Designing a minibinder for a Brevibacillus epimerase/dehydratase family protein

An arginine on a target loop is the landmark of this site, a positive charge sitting just ahead of a stretch of nonpolar side chains. The target is an NAD-dependent epimerase/dehydratase family protein from Brevibacillus, possibly just one domain of it, and the binder is a 63-residue miniprotein. The structures here are predictions, and every change in binding is computed from them rather than measured.

Target sequence: MGQQSLPGTILRLPMVYGPHDYQHRVYPYLQQMRDGRPFILLDEGFASWRWARSYVEDIAHAIYLVATDDRAKNQIYHVAKEQCLSMREWIERIGSVYGWDGKVMTAPSAELPTEWVPQIESKQHIQLDSAKIRRELGYTEQATAEESMRRTIVWELEHPP

Starting binder: MRLVREERLVDSSGRPIIRQIFSDGQVYALFQDKNGNERARLLSYKDKRGRLVELFNVDDDLR

A model of the two together, with the target as the first chain:
Amino acid sequence: MGQQSLPGTILRLPMVYGPHDYQHRVYPYLQQMRDGRPFILLDEGFASWRWARSYVEDIAHAIYLVATDDRAKNQIYHVAKEQCLSMREWIERIGSVYGWDGKVMTAPSAELPTEWVPQIESKQHIQLDSAKIRRELGYTEQATAEESMRRTIVWELEHPP
Amino acid sequence: MRLVREERLVDSSGRPIIRQIFSDGQVYALFQDKNGNERARLLSYKDKRGRLVELFNVDDDLR
């Protein structure tokens, strides 16, 4: 009777951005920026809400490391950038890379249409701790934040929803 | 969804308000609140059916 092994690695992913995001999570902000709007107005709870993110090619790299390193056998890893940006900071990053000179402004939920207020618990940030995959498998991002955003912006403008 | 028109107004206290009108029908008031912070308030917009939805008058709660 041989040794039974259920080799399996679980890789928990954050919000994944980059080319082929067919949910187009970057495009709505780009559209406003391309239109030259002087500001983008957000619900204040949403603006402060933090959401872990990784670039799609960096996720591909994490998958490669997990698939090729025996140390990953039967482990659970989380992947995310170390900086967990708020929605305001994320949109400001998009604007900076795109070259938009407007600003992000906020309003209380009560001053906005109901459909503009995302259905999130704004005090429950979505953060992931990637220290284990970095320590155990040597995971590091392969693209800079600027380059990954630039490639995302190019794709979104070429493939609008 | 481009800025189409900008209007400079004053409230009843003489404080400046800028009203901005966008091509999709969104209308905003830009003003400074009581603490001097710059604010934007959505005054009206068009819903999915193209109906005008009015949320605030330009002088509501800006005093």

At the start, the target's Arg37 hydrogen-bonds to the binder's Gln26, Tyr28 and Met1 backbone, with binder Phe22 lying against it. Binder strands 3 and 4 cover the target's Phe39, Leu41 and Met105, and strand 4 continues across target Pro113 and Trp116. Each design is compared with the parent, meaning the best sequence so far, and mutations always refer to the binder.

1. Q26N is predicted to be harmful. Gln26, on binder strand 3, hydrogen-bonds to the target's Arg37 while resting against Trp116. Asparagine has the same amide on a side chain one carbon shorter, and it keeps the tryptophan contact but loses the bond to the arginine. Reach is the likely problem, and a new hydrogen bond from the binder's Met1 backbone to target Asp35 apparently does not make up for it.

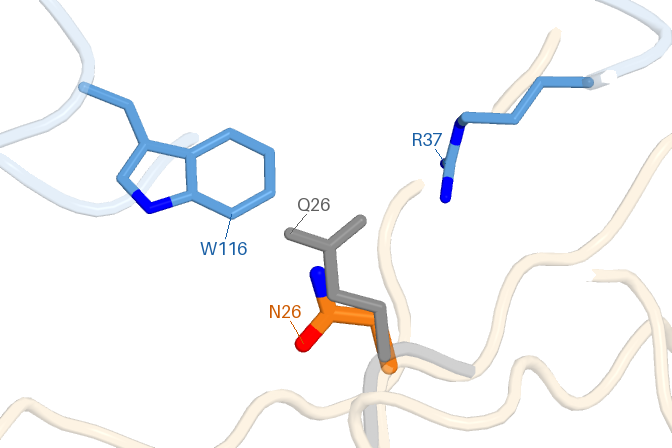
Q26N beside target Arg37 and Trp116, with the old side chain in gray, the new one in orange and target residues in blue. Here and below, any dashes link polar atoms that lie close in one sampled model; the description keeps to bonds found in a majority of the models.

2. With R2K, computed binding stays about the same. Arg2, in the binder's N-terminal loop, lies against the target's Asp35 and hydrogen-bonds to its backbone. Lysine gives up that bond but stays against the aspartate, which suggests that a long, flexible, positive side chain is enough here. The parent keeps its arginine.

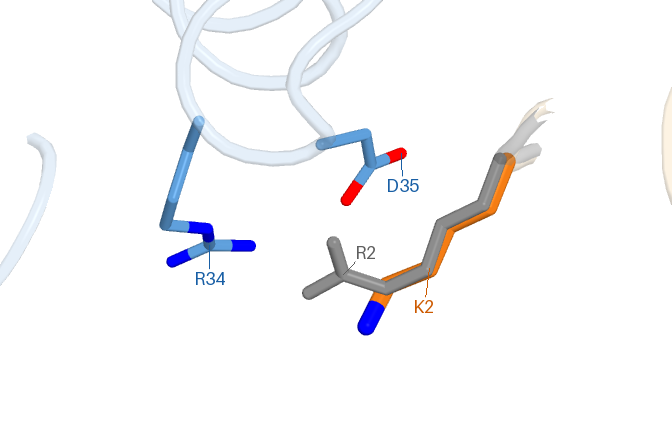
R2K with target Arg34 and Asp35.

3. R2Y is expected to reduce affinity. Tyrosine loses the same hydrogen bond and also makes only glancing contact with target Asp35. Since lysine manages without the bond, the cost more plausibly comes from losing the close fit or the positive charge beside an acidic residue.

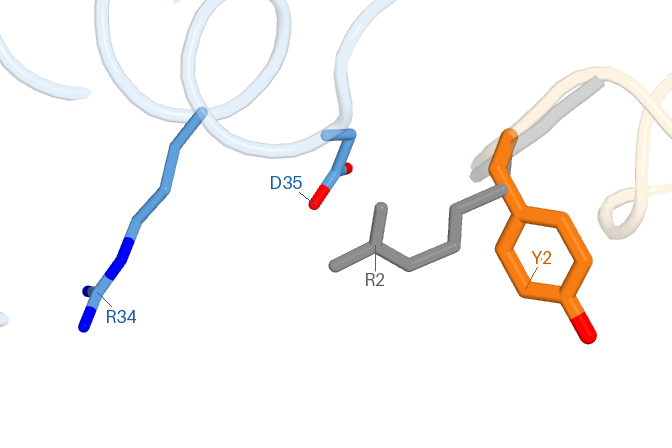
R2Y with target Arg34 and Asp35.

4. Computed binding goes down with F22D. Phe22, on binder strand 2, sits against the target's Arg37 and Pro38. Aspartate trades those contacts for a salt bridge to Arg37, and the arginine's hydrogen bonds to binder Met1, Gln26 and Tyr28 disappear. An aromatic ring offers a broad surface to both arginine and proline, and it may help hold Arg37 where its other partners can reach it.

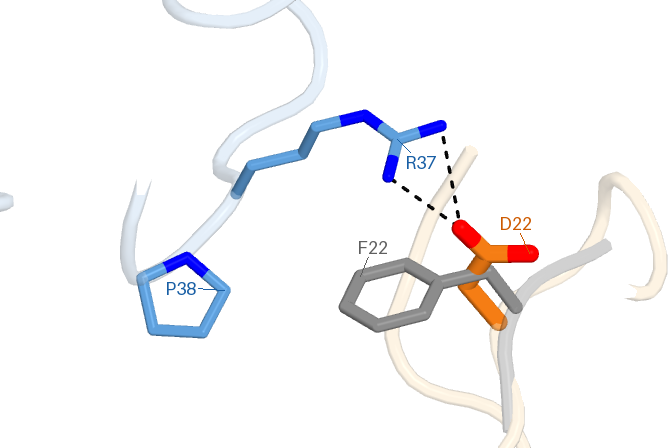
F22D with target Arg37 and Pro38.

5. F22Q is predicted to be harmful too. Glutamine forms its own hydrogen bond to target Arg37, but the ring's contacts are gone, as are the arginine's bonds to binder Met1 and Tyr28. This side chain is neutral, so negative charge alone is unlikely to be the trouble at position 22.

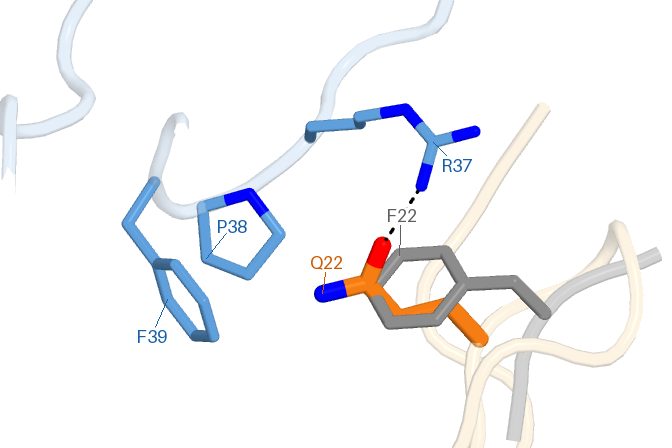
F22Q with target Arg37, Pro38 and Phe39.

6. For F22E, the expected affinity is again lower. Glutamate makes a salt bridge to target Arg37 and spares the bonds from binder Gln26 and Tyr28, though the one from the Met1 backbone is lost. All the polar replacements give up the ring's fit against Arg37 and Pro38 and disturb the arginine's bonding, which is the likeliest common cause. Phe22 stays.

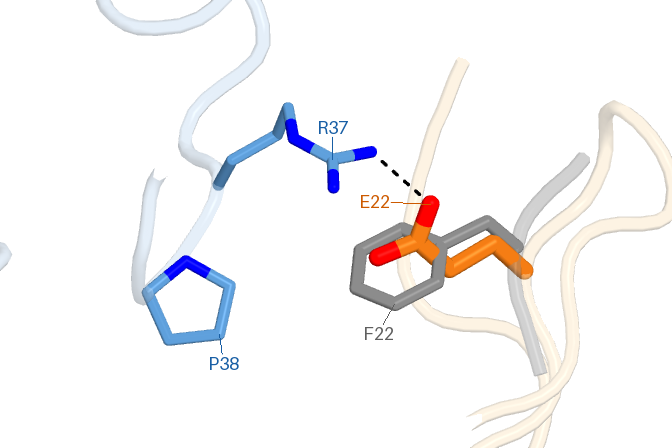
F22E with target Arg37 and Pro38.

7. R39V is predicted to be helpful. The binder's Arg39, on strand 4, only grazes target Met105 and Thr106, and valine just brushes Met105. Further along the strand, binder Arg41 now settles against target Glu111, its salt-bridge partner. Valine is beta-branched and suits strands, so it may steady this part of the binder, although its own contacts explain little. This design becomes the parent.

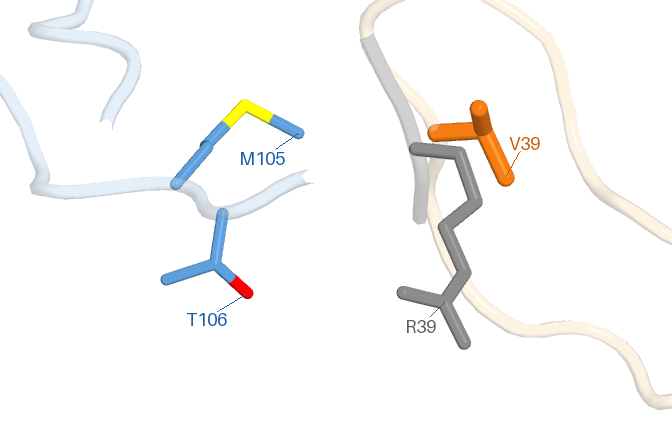
R39V with target Met105 and Thr106.

8. A40L sends computed binding down. Ala40, on binder strand 4, fits against the target's Phe39 and Met105. Leucine keeps both and also reaches target Leu41, so the contacts alone do not explain the result. One possibility is that the space suits a methyl group and the larger side chain crowds it.

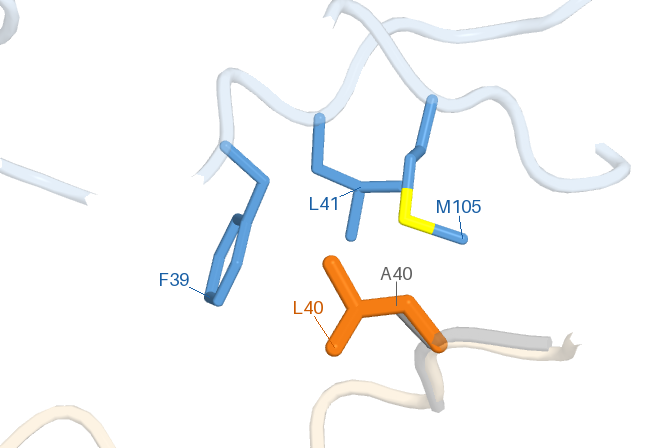
A40L with target Phe39, Leu41 and Met105.

9. N37V is predicted to be harmless, with no gain either. The binder's Asn37 is also on strand 4, but neither it nor valine makes lasting contact with the target. Adding a strand-friendly residue is evidently no general recipe, and the parent is unchanged.

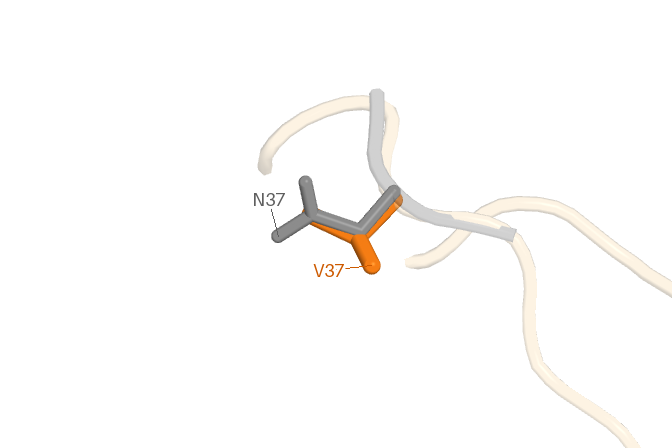
N37V, with no target residue near enough to draw.

10. L52S leaves the expected affinity about where it was. Position 52, on binder strand 5, stays clear of the target as either leucine or serine. That probably explains why swapping a greasy side chain for a small polar one matters so little. The mutation is not kept.

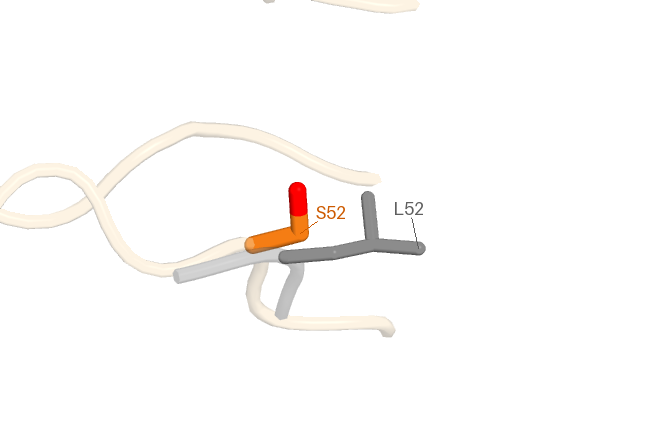
L52S, with no target residue in range to show.

11. Computed binding holds steady with L30K. Leu30, on binder strand 3, leans on the target's Phe39. Lysine preserves that contact and extends to target Met105, which binder Glu38 now also rests against. The hydrocarbon stem of lysine can presumably stand in for leucine, but the extra contacts bring no clear benefit, so Leu30 remains.

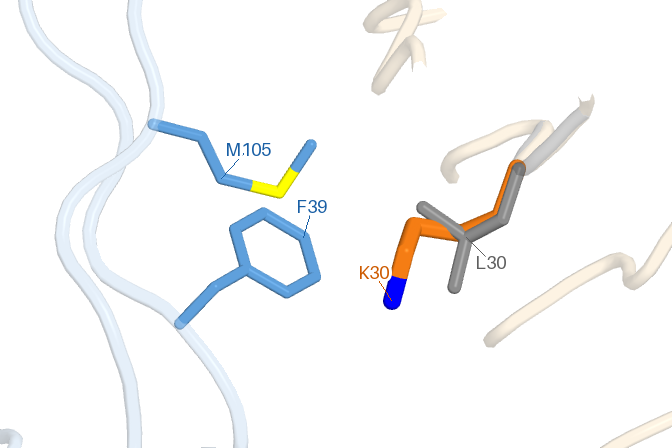
L30K with target Phe39 and Met105.

12. Y45N is predicted to be very harmful. In the parent, Tyr45 on binder strand 4 lays its ring against target Pro113 and hydrogen-bonds to Glu115. With asparagine, the binder can no longer be placed reliably on the target, so there are no new contacts to interpret. A short amide probably cannot both cover the proline and reach the glutamate, though this mutation does not separate those roles.

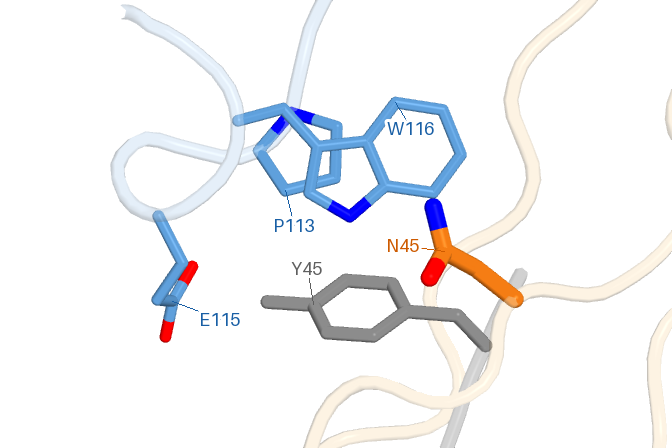
Y45N with target Pro113, Glu115 and Trp116.

13. L42F is expected to reduce affinity sharply. Leu42, on binder strand 4, nestles against the target's Pro113 and Trp116, and the phenylalanine design yields no trustworthy bound structure. Both side chains are hydrophobic, so size and shape are the likely issue: a rigid ring may not fit where branched leucine does.

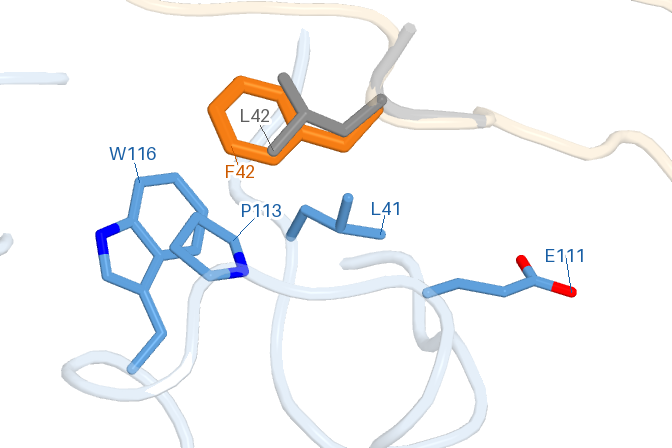
L42F with target Leu41, Glu111, Pro113 and Trp116.

14. With M1G, computed binding goes up. The parent's Met1, at the tip of the N-terminal loop, hydrogen-bonds to target Arg37 through its backbone. Glycine keeps that bond and adds a backbone bond to target Asp35, while binder Asp24 gains a salt bridge to Arg37. Removing the side chain may free the terminus to settle closer, and the arginine gains an acidic partner with Phe22 still in place. This is the new parent, carrying both M1G and R39V.

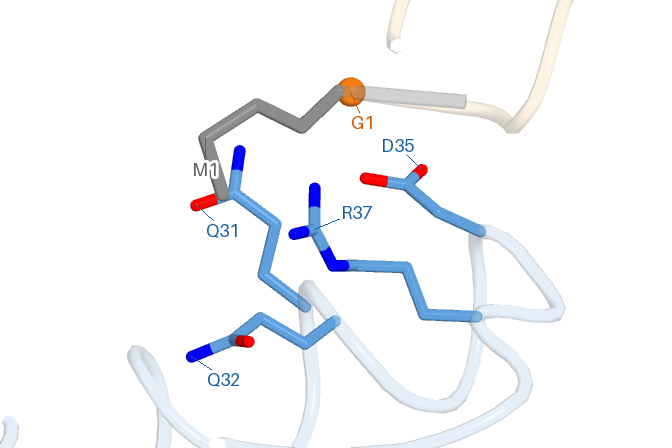
M1G with target Gln31, Gln32, Asp35 and Arg37.

15. Q26E is predicted to make little difference. On binder strand 3, glutamate turns glutamine's hydrogen bond with target Arg37 into a salt bridge and maintains the Trp116 contact. Taken with Q26N, this suggests that the length to reach the arginine matters more than charge. Gln26 is retained.

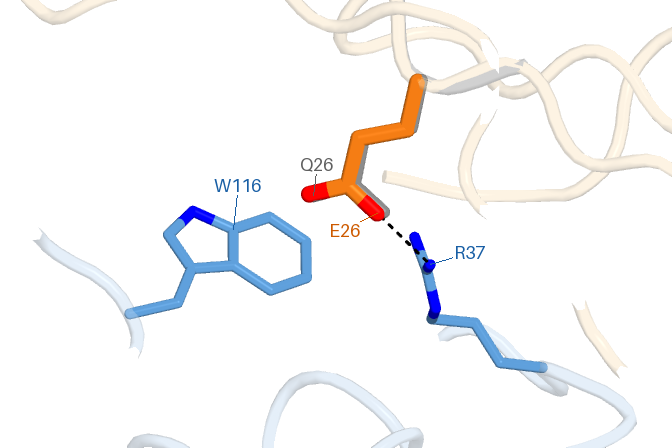
Q26E with target Arg37 and Trp116.

16. V4T is expected to leave affinity essentially unchanged. Val4, on binder strand 1, has no persistent contact with the target, and neither does threonine. The two are similar in size and both beta-branched, so the strand probably notices little. The parent keeps valine.

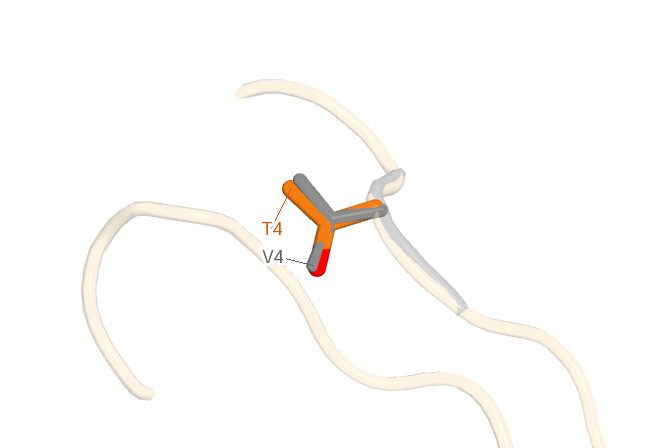
V4T, with no target residue close enough to appear.

17. L52R comes out as harmless in the prediction, and is not adopted. Even a long, charged arginine finds no stable target partner from this spot on binder strand 5. Together with L52S, that points to a position with little bearing on the interface.

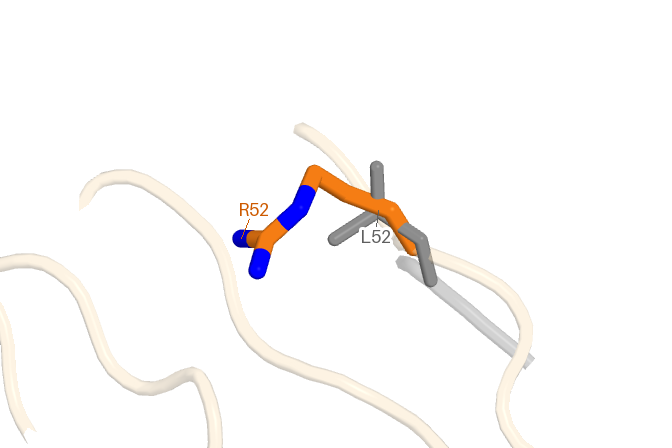
L52R, with no target residue nearby to display.

The best overall is design 14, which combines R39V and M1G. Its computed binding is far better than the starting binder's, and its interface is predicted with confidence.

Final binder: GRLVREERLVDSSGRPIIRQIFSDGQVYALFQDKNGNEVARLLSYKDKRGRLVELFNVDDDLR

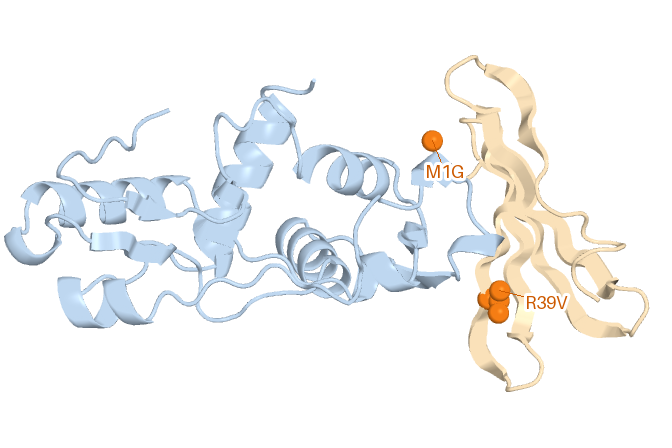
The final complex, with the target in pale blue, the binder in pale orange and the side chains that differ from the start as orange spheres.

For this target, the predictions favor surrounding Arg37 with an aromatic ring and well-placed polar partners. On the binder, that means Phe22, glutamine or glutamate at 26, Tyr28 and Asp24, with glycine at 1 bringing its backbone to the target's Asp35 and Arg37. Arginine or lysine at binder position 2 suits Asp35.

Over the target's Phe39 and Met105, they favor a small Ala40, with valine next door at binder position 39 and leucine or lysine at 30. Around target Pro113, binder Leu42 and Tyr45 are the most sensitive positions tested, the leucine also meeting Trp116 and the tyrosine bonding to Glu115. Binder Leu55 and Phe56, and the salt bridges from binder Glu38 and Arg41 to target Lys103 and Glu111, complete the modelled interface but are untested by mutation.

The changes to avoid, by these predictions, are replacing the ring at binder position 22 with a polar group, shortening 26 or 45, enlarging 40 or 42, and putting tyrosine at 2. Binder positions 4, 37 and 52 tolerate the substitutions tried but show no computed gain.